# Designing a minibinder for the glycine cleavage system H protein

The target is the glycine cleavage system H protein from *Sedimenticola*.

Target sequence: MQLPDDRRYSPEHVWALVENNELVVGITDHAQSALGSVVSLDLPAKGQNICTSDICGTIESMKTASDLIAPLNARVVDINDSVEMDPEMINEDPYGEGWLLRLTEFDMEEYHKLLDAGSYQELIE

The site combines nonpolar side chains, such as the target's V39, M62 and M85, with acidic ones, including E60 and a cluster running from D81 to E88. The binder has 80 residues and faces this surface with its first and third helices.

Starting binder sequence: SSVEEIRREAEELLKLIRELMEKYPEDEEVYERIKNILQRFKEGLKSSKISPYERKKQMRFFDFVLEFIEEELEEIERRQ

The predicted pose of the binder on its target:
Amino acid sequence: MQLPDDRRYSPEHVWALVENNELVVGITDHAQSALGSVVSLDLPAKGQNICTSDICGTIESMKTASDLIAPLNARVVDINDSVEMDPEMINEDPYGEGWLLRLTEFDMEEYHKLLDAGSYQELIE
Amino acid sequence: SSVEEIRREAEELLKLIRELMEKYPEDEEVYERIKNILQRFKEGLKSSKISPYERKKQMRFFDFVLEFIEEELEEIERRQ
Repeated sequence: MQLPDDRRYSPEHVWALVENNELVVGITDHAQSALGSVVSLDLPAKGQNICTSDICGTIESMKTASDLIAPLNARVVDINDSVEMDPEMINEDPYGEGWLLRLTEFDMEEYHKLLDAGSYQELIE
Repeated sequence: SSVEEIRREAEELLKLIRELMEKYPEDEEVYERIKNILQRFKEGLKSSKISPYERKKQMRFFDFVLEFIEEELEEIERRQ
């Protein structure tokens, strides 16, 4: 799957897209492929503050469990209820309907320090 | 039991299932036992005193895992 160029990426395989002054966050196609069939999520609560590089959730598959690493400092304003109910969406559409969190109160300068698609592609090669 | 207890039990069960599938990848009896355990957890959820939302979420988790185990068991049976 080709990497979208409209968003930024962390080395921990989290993508972040700025949309209407919020940050939409999910895991990359690379990460979902490595996990396999996702069966369970443990996501942060609405209103919770998350800090760059901290574990803010867990994603479990039939194969393994992986930590969700916060890509930058922010506050959670929404969680994808559809994905919590049907985690397979993460495998099926990681960059679209498989989104995980919406964040606010993030710093745009820190967002621009995240990897662009080209730099992230070089990382996962 | 509480939501946290149910979630913890589900996580520990998934970990056990992964270990059993790795250790006994072709053992039909092990897969049948996993199926029975999953079905008992599903039955327990029906009588649990958790929110309807959390019950539905946990039921989908067990349904998905059970479906996965059934597919693996069918594959094992095809190879024999």

All structures and effects on binding here are a computational model's plausible estimates, and none has been measured. Every swap is made in the binder, and each mutant is compared with the running best, initially the starting design.

## Mutant 1

What does L14->I/R18->K/Y53->W/F61->M do? Binder L14 touches target E60 and M62, Y53 touches target M85, and F61 lies on target V39 and S40. Binder R18 forms a salt bridge with target E60 and hydrogen bonds to the backbone of S61 and T64.

Predicted affinity decreases sharply. The binder cannot be placed reliably, so no contacts explain which swap is responsible.

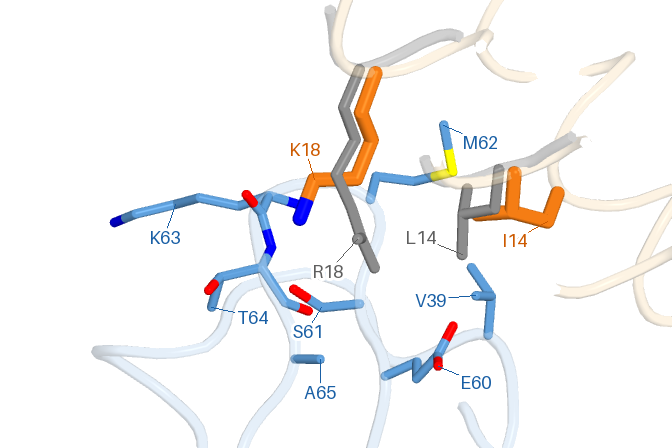
R18->K/L14->I laid onto the earlier pose near target E60, M62 and T64, with old side chains gray, new ones orange and target residues blue. Each close-up shows one of several predicted models, with close polar atoms joined by dashes; some don't hold up in repeat predictions, and the text doesn't count them.

## Mutant 2

Binder E11 sits near the like charge of target E60, while K56 and V65 rest on target M85 and M62, respectively. How does E11->A/K56->L/V65->Y fare?

It brings a large predicted loss, with no dependable binding geometry. Tyrosine may be too bulky beside target M62, but that swap is not tested alone.

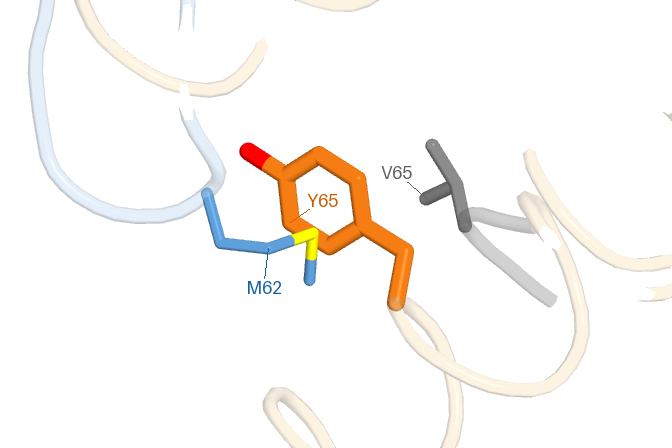
V65->Y beside target M62.

## Mutant 3

What follows from E11->M/Y53->E/K57->S? Binder E11 neighbors target E60, Y53 touches target M85, and K57 touches target E84 and M85.

The modelled interaction gets much weaker, and the binder's position becomes uncertain. Adding an acid and removing a lysine plausibly suits this acidic patch poorly.

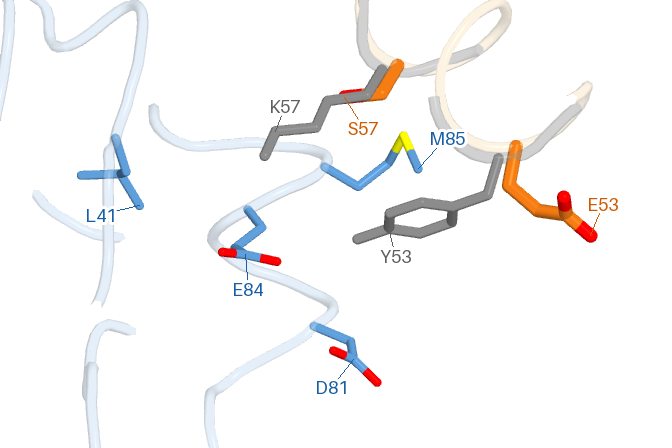
K57->S/Y53->E overlaid on the earlier pose near target D81, E84 and M85.

## Mutant 4

Binder E11 and R18 both face target E60, M21 grazes target M62, and F61 covers target V39 and S40. What happens with E11->D/R18->D/M21->I/F61->Y?

The modelled interface deteriorates severely, leaving no trustworthy pose. One likely factor is that D18 puts a negative charge where arginine pairs with target E60.

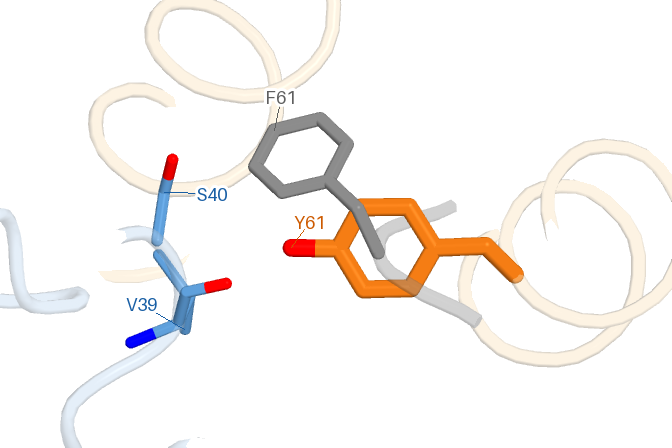
F61->Y superimposed on the earlier pose beside target V39 and S40.

## Mutant 5

What about E11->Y/R18->N, which replaces both the acid near target E60 and the arginine bridging to it?

The pair is predicted to be very harmful, and again no reliable pose emerges. Asparagine is short and neutral, so it probably cannot replace arginine's salt bridge or reach the target backbone.

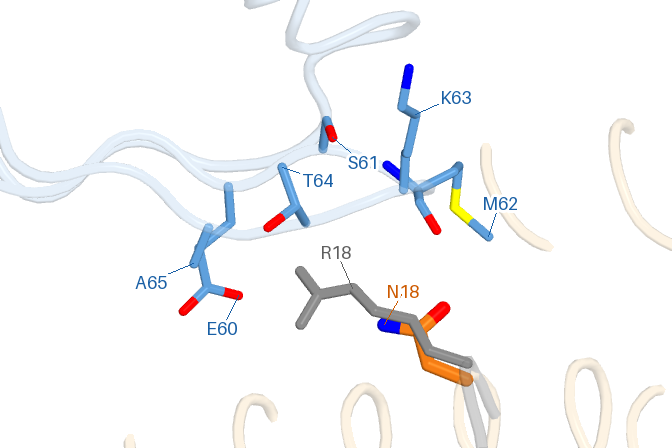
R18->N laid onto the earlier pose near target E60, S61 and T64.

## Mutant 6

Binder L16 has no regular target contact, while F64 lies against target S37, V39 and E88. What does L16->E/F64->L do?

Predicted affinity increases greatly, and this becomes the running best. Binder L64 rests on target V39 and P87, M21 settles against target M62, and V65 reaches target V39. Binder E67 also comes near the like charge of target E88. The smaller leucine may let the helix seat better, although a contribution from E16 cannot be excluded.

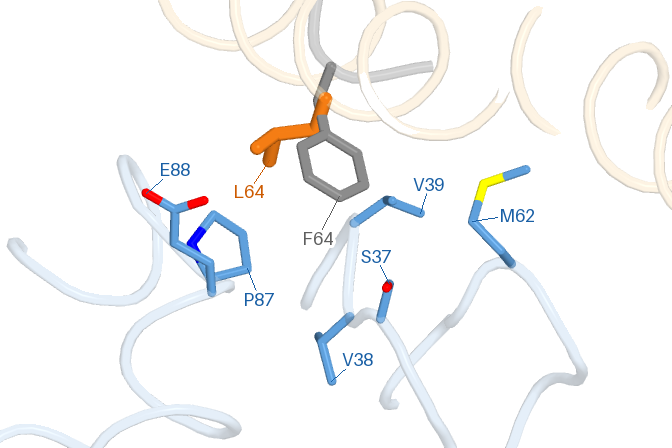
F64->L among target S37, V39, P87 and E88.

## Mutant 7

How does R18->K/Y53->F/I69->L compare? Binder R18 bridges to target E60 and engages the stretch from S61 to T64. Binder Y53 touches target M85, and I69 skims target M62.

The result is a large predicted loss. Binder K18 keeps the salt bridge and the hydrogen bond to target S61, but loses target K63 and T64. Binder F53 still touches target M85, while L69 and M21 lose target M62. Lysine's single amine probably cannot reproduce the spread of hydrogen bonds from arginine's guanidinium group.

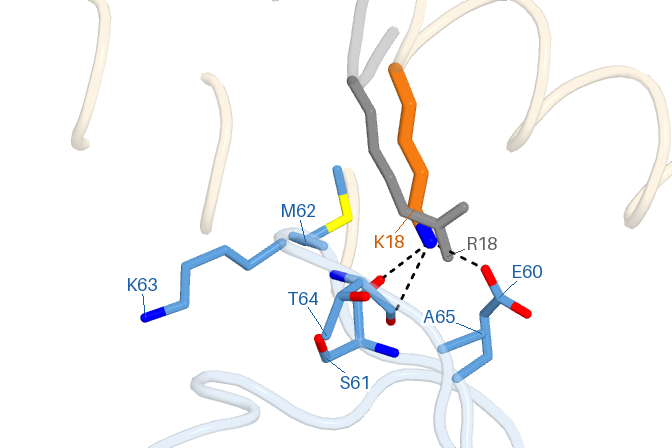
R18->K beside target E60, S61, K63 and T64.

## Mutant 8

Binder I34 and K49 make no steady target contact, E67 lies near target E88, and F68 touches target M62. What comes of I34->F/K49->D/E67->K/F68->Y?

The modelled interaction gets weaker. Binder K67 gains a salt bridge to target E88 and Y68 stays on target M62, but binder M21 loses its contact there. The swaps away from the interface might disturb the binder's fold, though the contacts do not settle this.

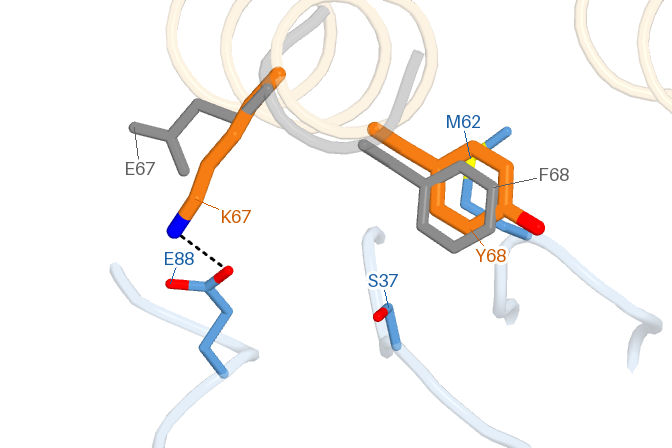
F68->Y/E67->K with target S37, M62 and E88.

## Mutant 9

What does F61->M/V65->M/E67->K/F68->Y produce? Binder F61 covers target V39 and S40, and V65 touches target V39 and M62. Binder E67 and F68 face target E88 and M62, respectively.

The modelled interface improves, and all four swaps enter the running best. Both methionines and Y68 keep their predecessors' partners, and K67 bridges to target E88. Binder I69 now rests on target M62, while L14 leaves target E60. Flexible methionines may fit this surface better, but mutant 8 carries other swaps, so comparing the two does not isolate them.

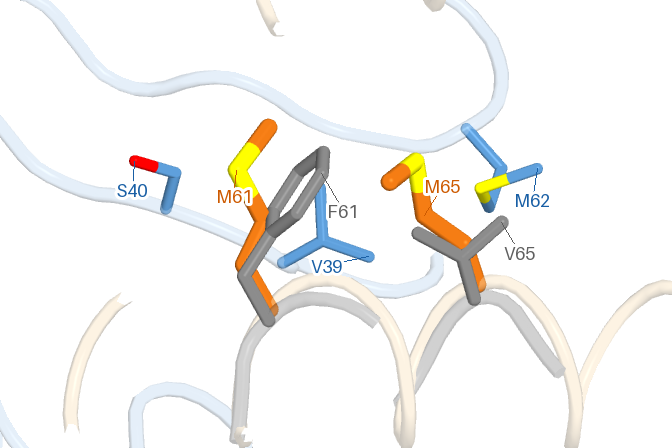
F61->M/V65->M against target V39, S40 and M62.

## Mutant 10

Binder Y53 and K57 touch target M85, K57 also pairs with target E84, and Y68 lies on target M62. How does Y53->N/K57->R/Y68->A fare?

Predicted affinity decreases steeply. Binder R57 keeps the salt bridge and adds a hydrogen bond to the backbone of target L41, but neither it nor N53 holds target M85. Target M62 still touches binder A68 but loses binder M21. Reduced cover over both target methionines probably outweighs the new bond.

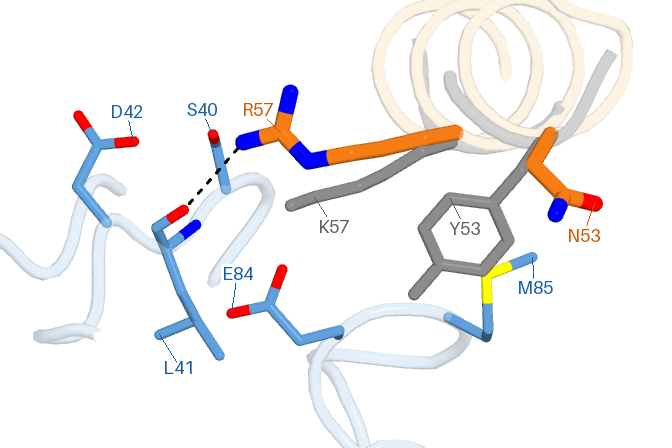
K57->R/Y53->N near target L41, E84 and M85.

## Mutant 11

What is the effect of R7->M/R60->I/M61->W? Binder R7 has no steady partner, R60 bridges to target D86 and E88, and M61 touches target V39 and S40.

The combination is predicted to be strongly harmful. Binder I60 touches target M85, W61 keeps the same neighbors, and M7 stays unengaged. Losing the salt bridges is the likeliest cause, though tryptophan's bulk may contribute.

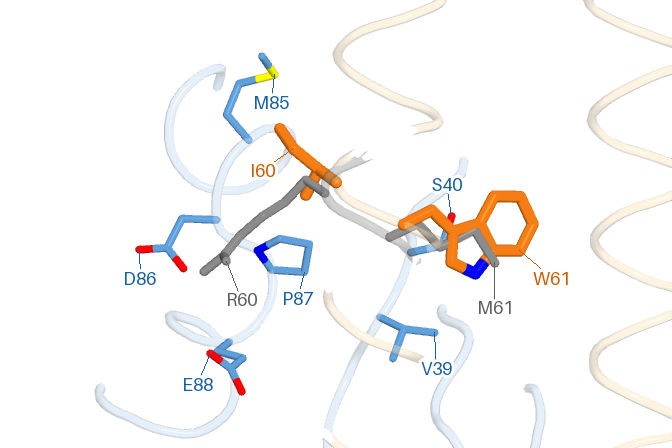
M61->W/R60->I with target V39, S40, M85, D86 and E88.

## Mutant 12

Binder R7 lacks a regular contact, L14 touches target M62, and K67 pairs with target E88. What happens with R7->K/L14->F/K67->N?

The modelled interface deteriorates markedly. Binder K7 grazes target D42, F14 meets target V39 and E60 instead of M62, and N67 makes no salt bridge. Binder R18 also loses target K63. Both the missing charge pair and crowding by phenylalanine could matter.

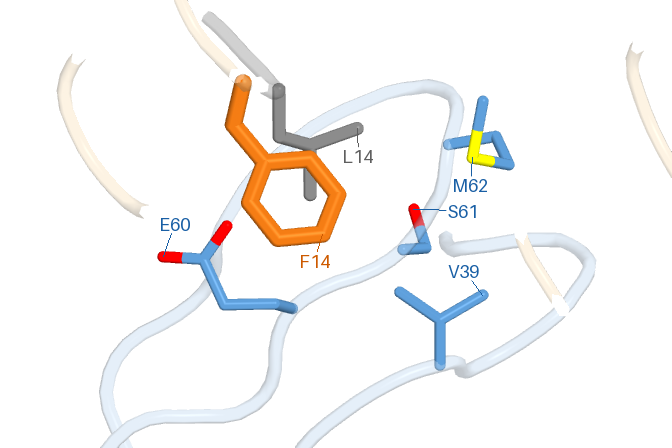
L14->F near target V39, E60 and M62.

## Mutant 13

What does S1->P/G44->E/Y53->R/K56->M do? Binder S1 and G44 have no lasting target contact, while Y53 and K56 touch target M85.

Predicted affinity is essentially unchanged, so the running best stays. Binder R53 adds a salt bridge to target D81, and both it and M56 touch target M85. The contacts do not explain why the extra bridge brings no net benefit.

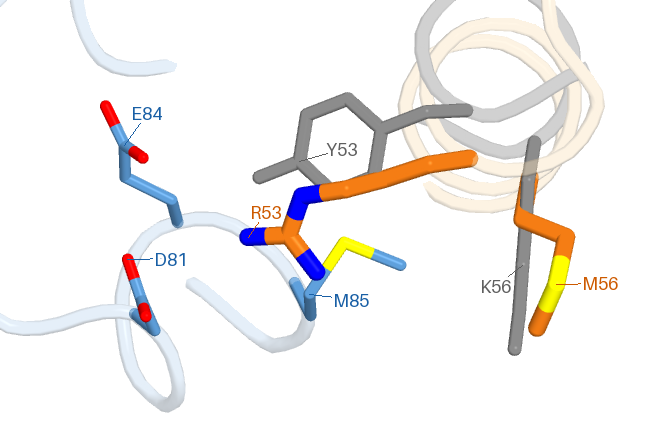
Y53->R/K56->M beside target D81, E84 and M85.

## Mutant 14

Binder R55 and R79 lie on the third helix without steady target contacts. How does R55->F/R79->A compare?

The pair is predicted to be harmless but offers no advantage and is not kept. Binder L14 regains target E60, yet neither new side chain engages the target, which probably explains the level result.

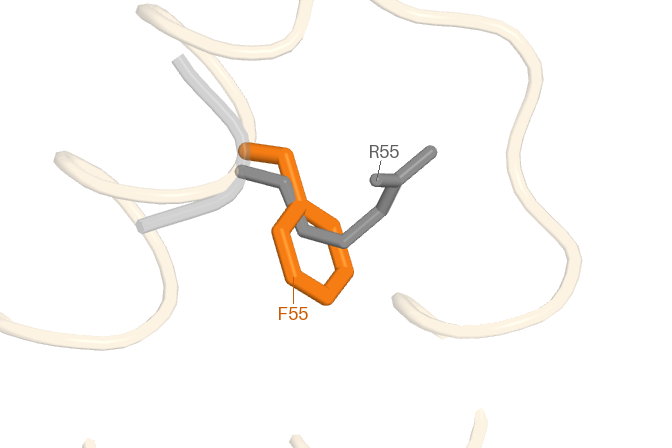
R55->F, with no target residue close enough to be drawn.

## Mutant 15

What follows from K56->R/L64->I? Binder K56 touches target M85, and L64 sits against target V39, P87 and E88.

The modelled interaction is about as strong as before, and the running best stands. Binder R56 only brushes target M85, while I64 keeps all of leucine's partners. Either branched side chain seems to fit there.

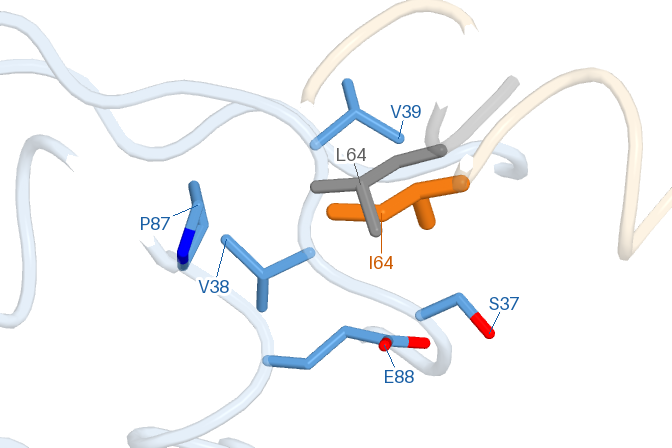
L64->I among target V39, P87 and E88.

## Mutant 16

Binder E11 still lies near target E60, L20 has no regular partner, and Y53 touches target M85. What does E11->L/L20->E/Y53->R produce?

It gives a predicted gain and becomes the running best. Binder L11 rests against target E60, R53 bridges to target D81 while keeping M85, and R60 adds close contact with target D86. Binder E20 stays unengaged. Since Y53->R also appears in the neutral mutant 13, relieving repulsion at position 11 is an attractive explanation. It remains unproven, as mutants 2, 3 and 5 also remove that charge, alongside other swaps, and fare poorly.

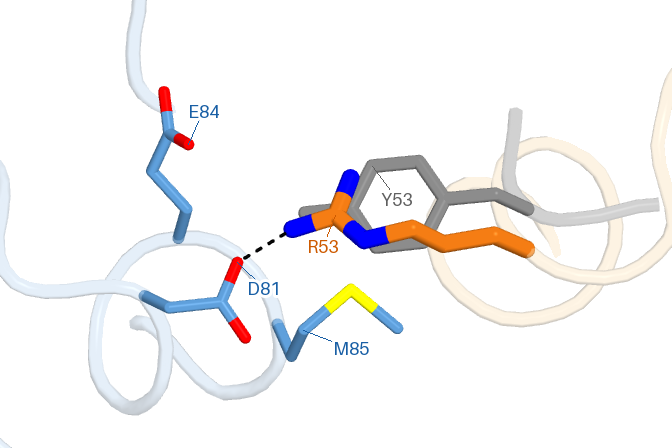
Y53->R with target D81, E84 and M85.

## Mutant 17

How does E4->A/M21->F fare? Binder E4 makes no steady target contact, and M21 lies on target M62.

There is no clear predicted gain or loss, and the swaps are not kept. Binder F21 only skims target M62 and I69 loses it, while binder R7 gains a hydrogen bond to target S40 and a salt bridge to D42. These changes may offset each other.

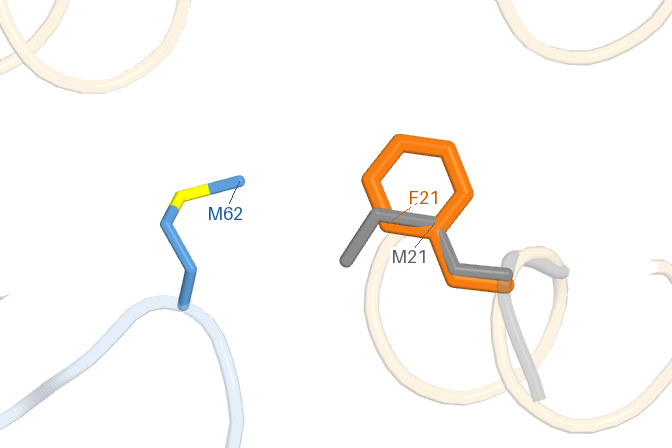
M21->F beside target M62.

## What this target wants from a binder

The overall best is mutant 16, which carries E11->L/L16->E/L20->E/Y53->R/F61->M/F64->L/V65->M/E67->K/F68->Y. Its interface is modelled with confidence, and its predicted binding is far stronger than the starting design's.

Final binder sequence: SSVEEIRREALELLKEIREEMEKYPEDEEVYERIKNILQRFKEGLKSSKISPRERKKQMRMFDLMLKYIEEELEEIERRQ

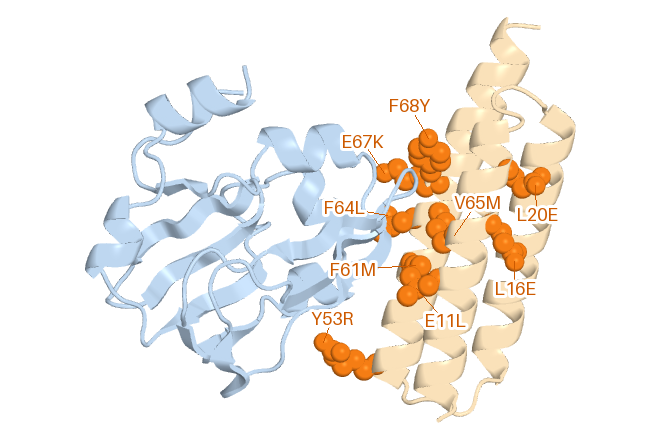
The whole final complex, with the target pale blue, the binder pale orange and side chains that differ from the start as orange spheres.

The predictions favor nonpolar cover over target V39 and M62. That means leucine or isoleucine at binder position 64, methionines at 61 and 65, and support from binder L14, M21, Y68 and I69.

Around this center, they favor positive charges facing the target's acids: binder R18 with target E60, R53 with target D81, R60 with target D86 and E88, and K67 with target E88. Arginine seems especially suited to position 18, where it also bonds to the target backbone. Binder K56 and K57 lie on target M85, and uncharged L11 avoids repelling target E60.

The predictions argue against replacing binder R18, removing the positive charge at 60 or 67, shrinking 53 and 68, or introducing bulky rings at 14, 61 or 65. Because every mutant combines swaps, these preferences for individual positions remain inferences.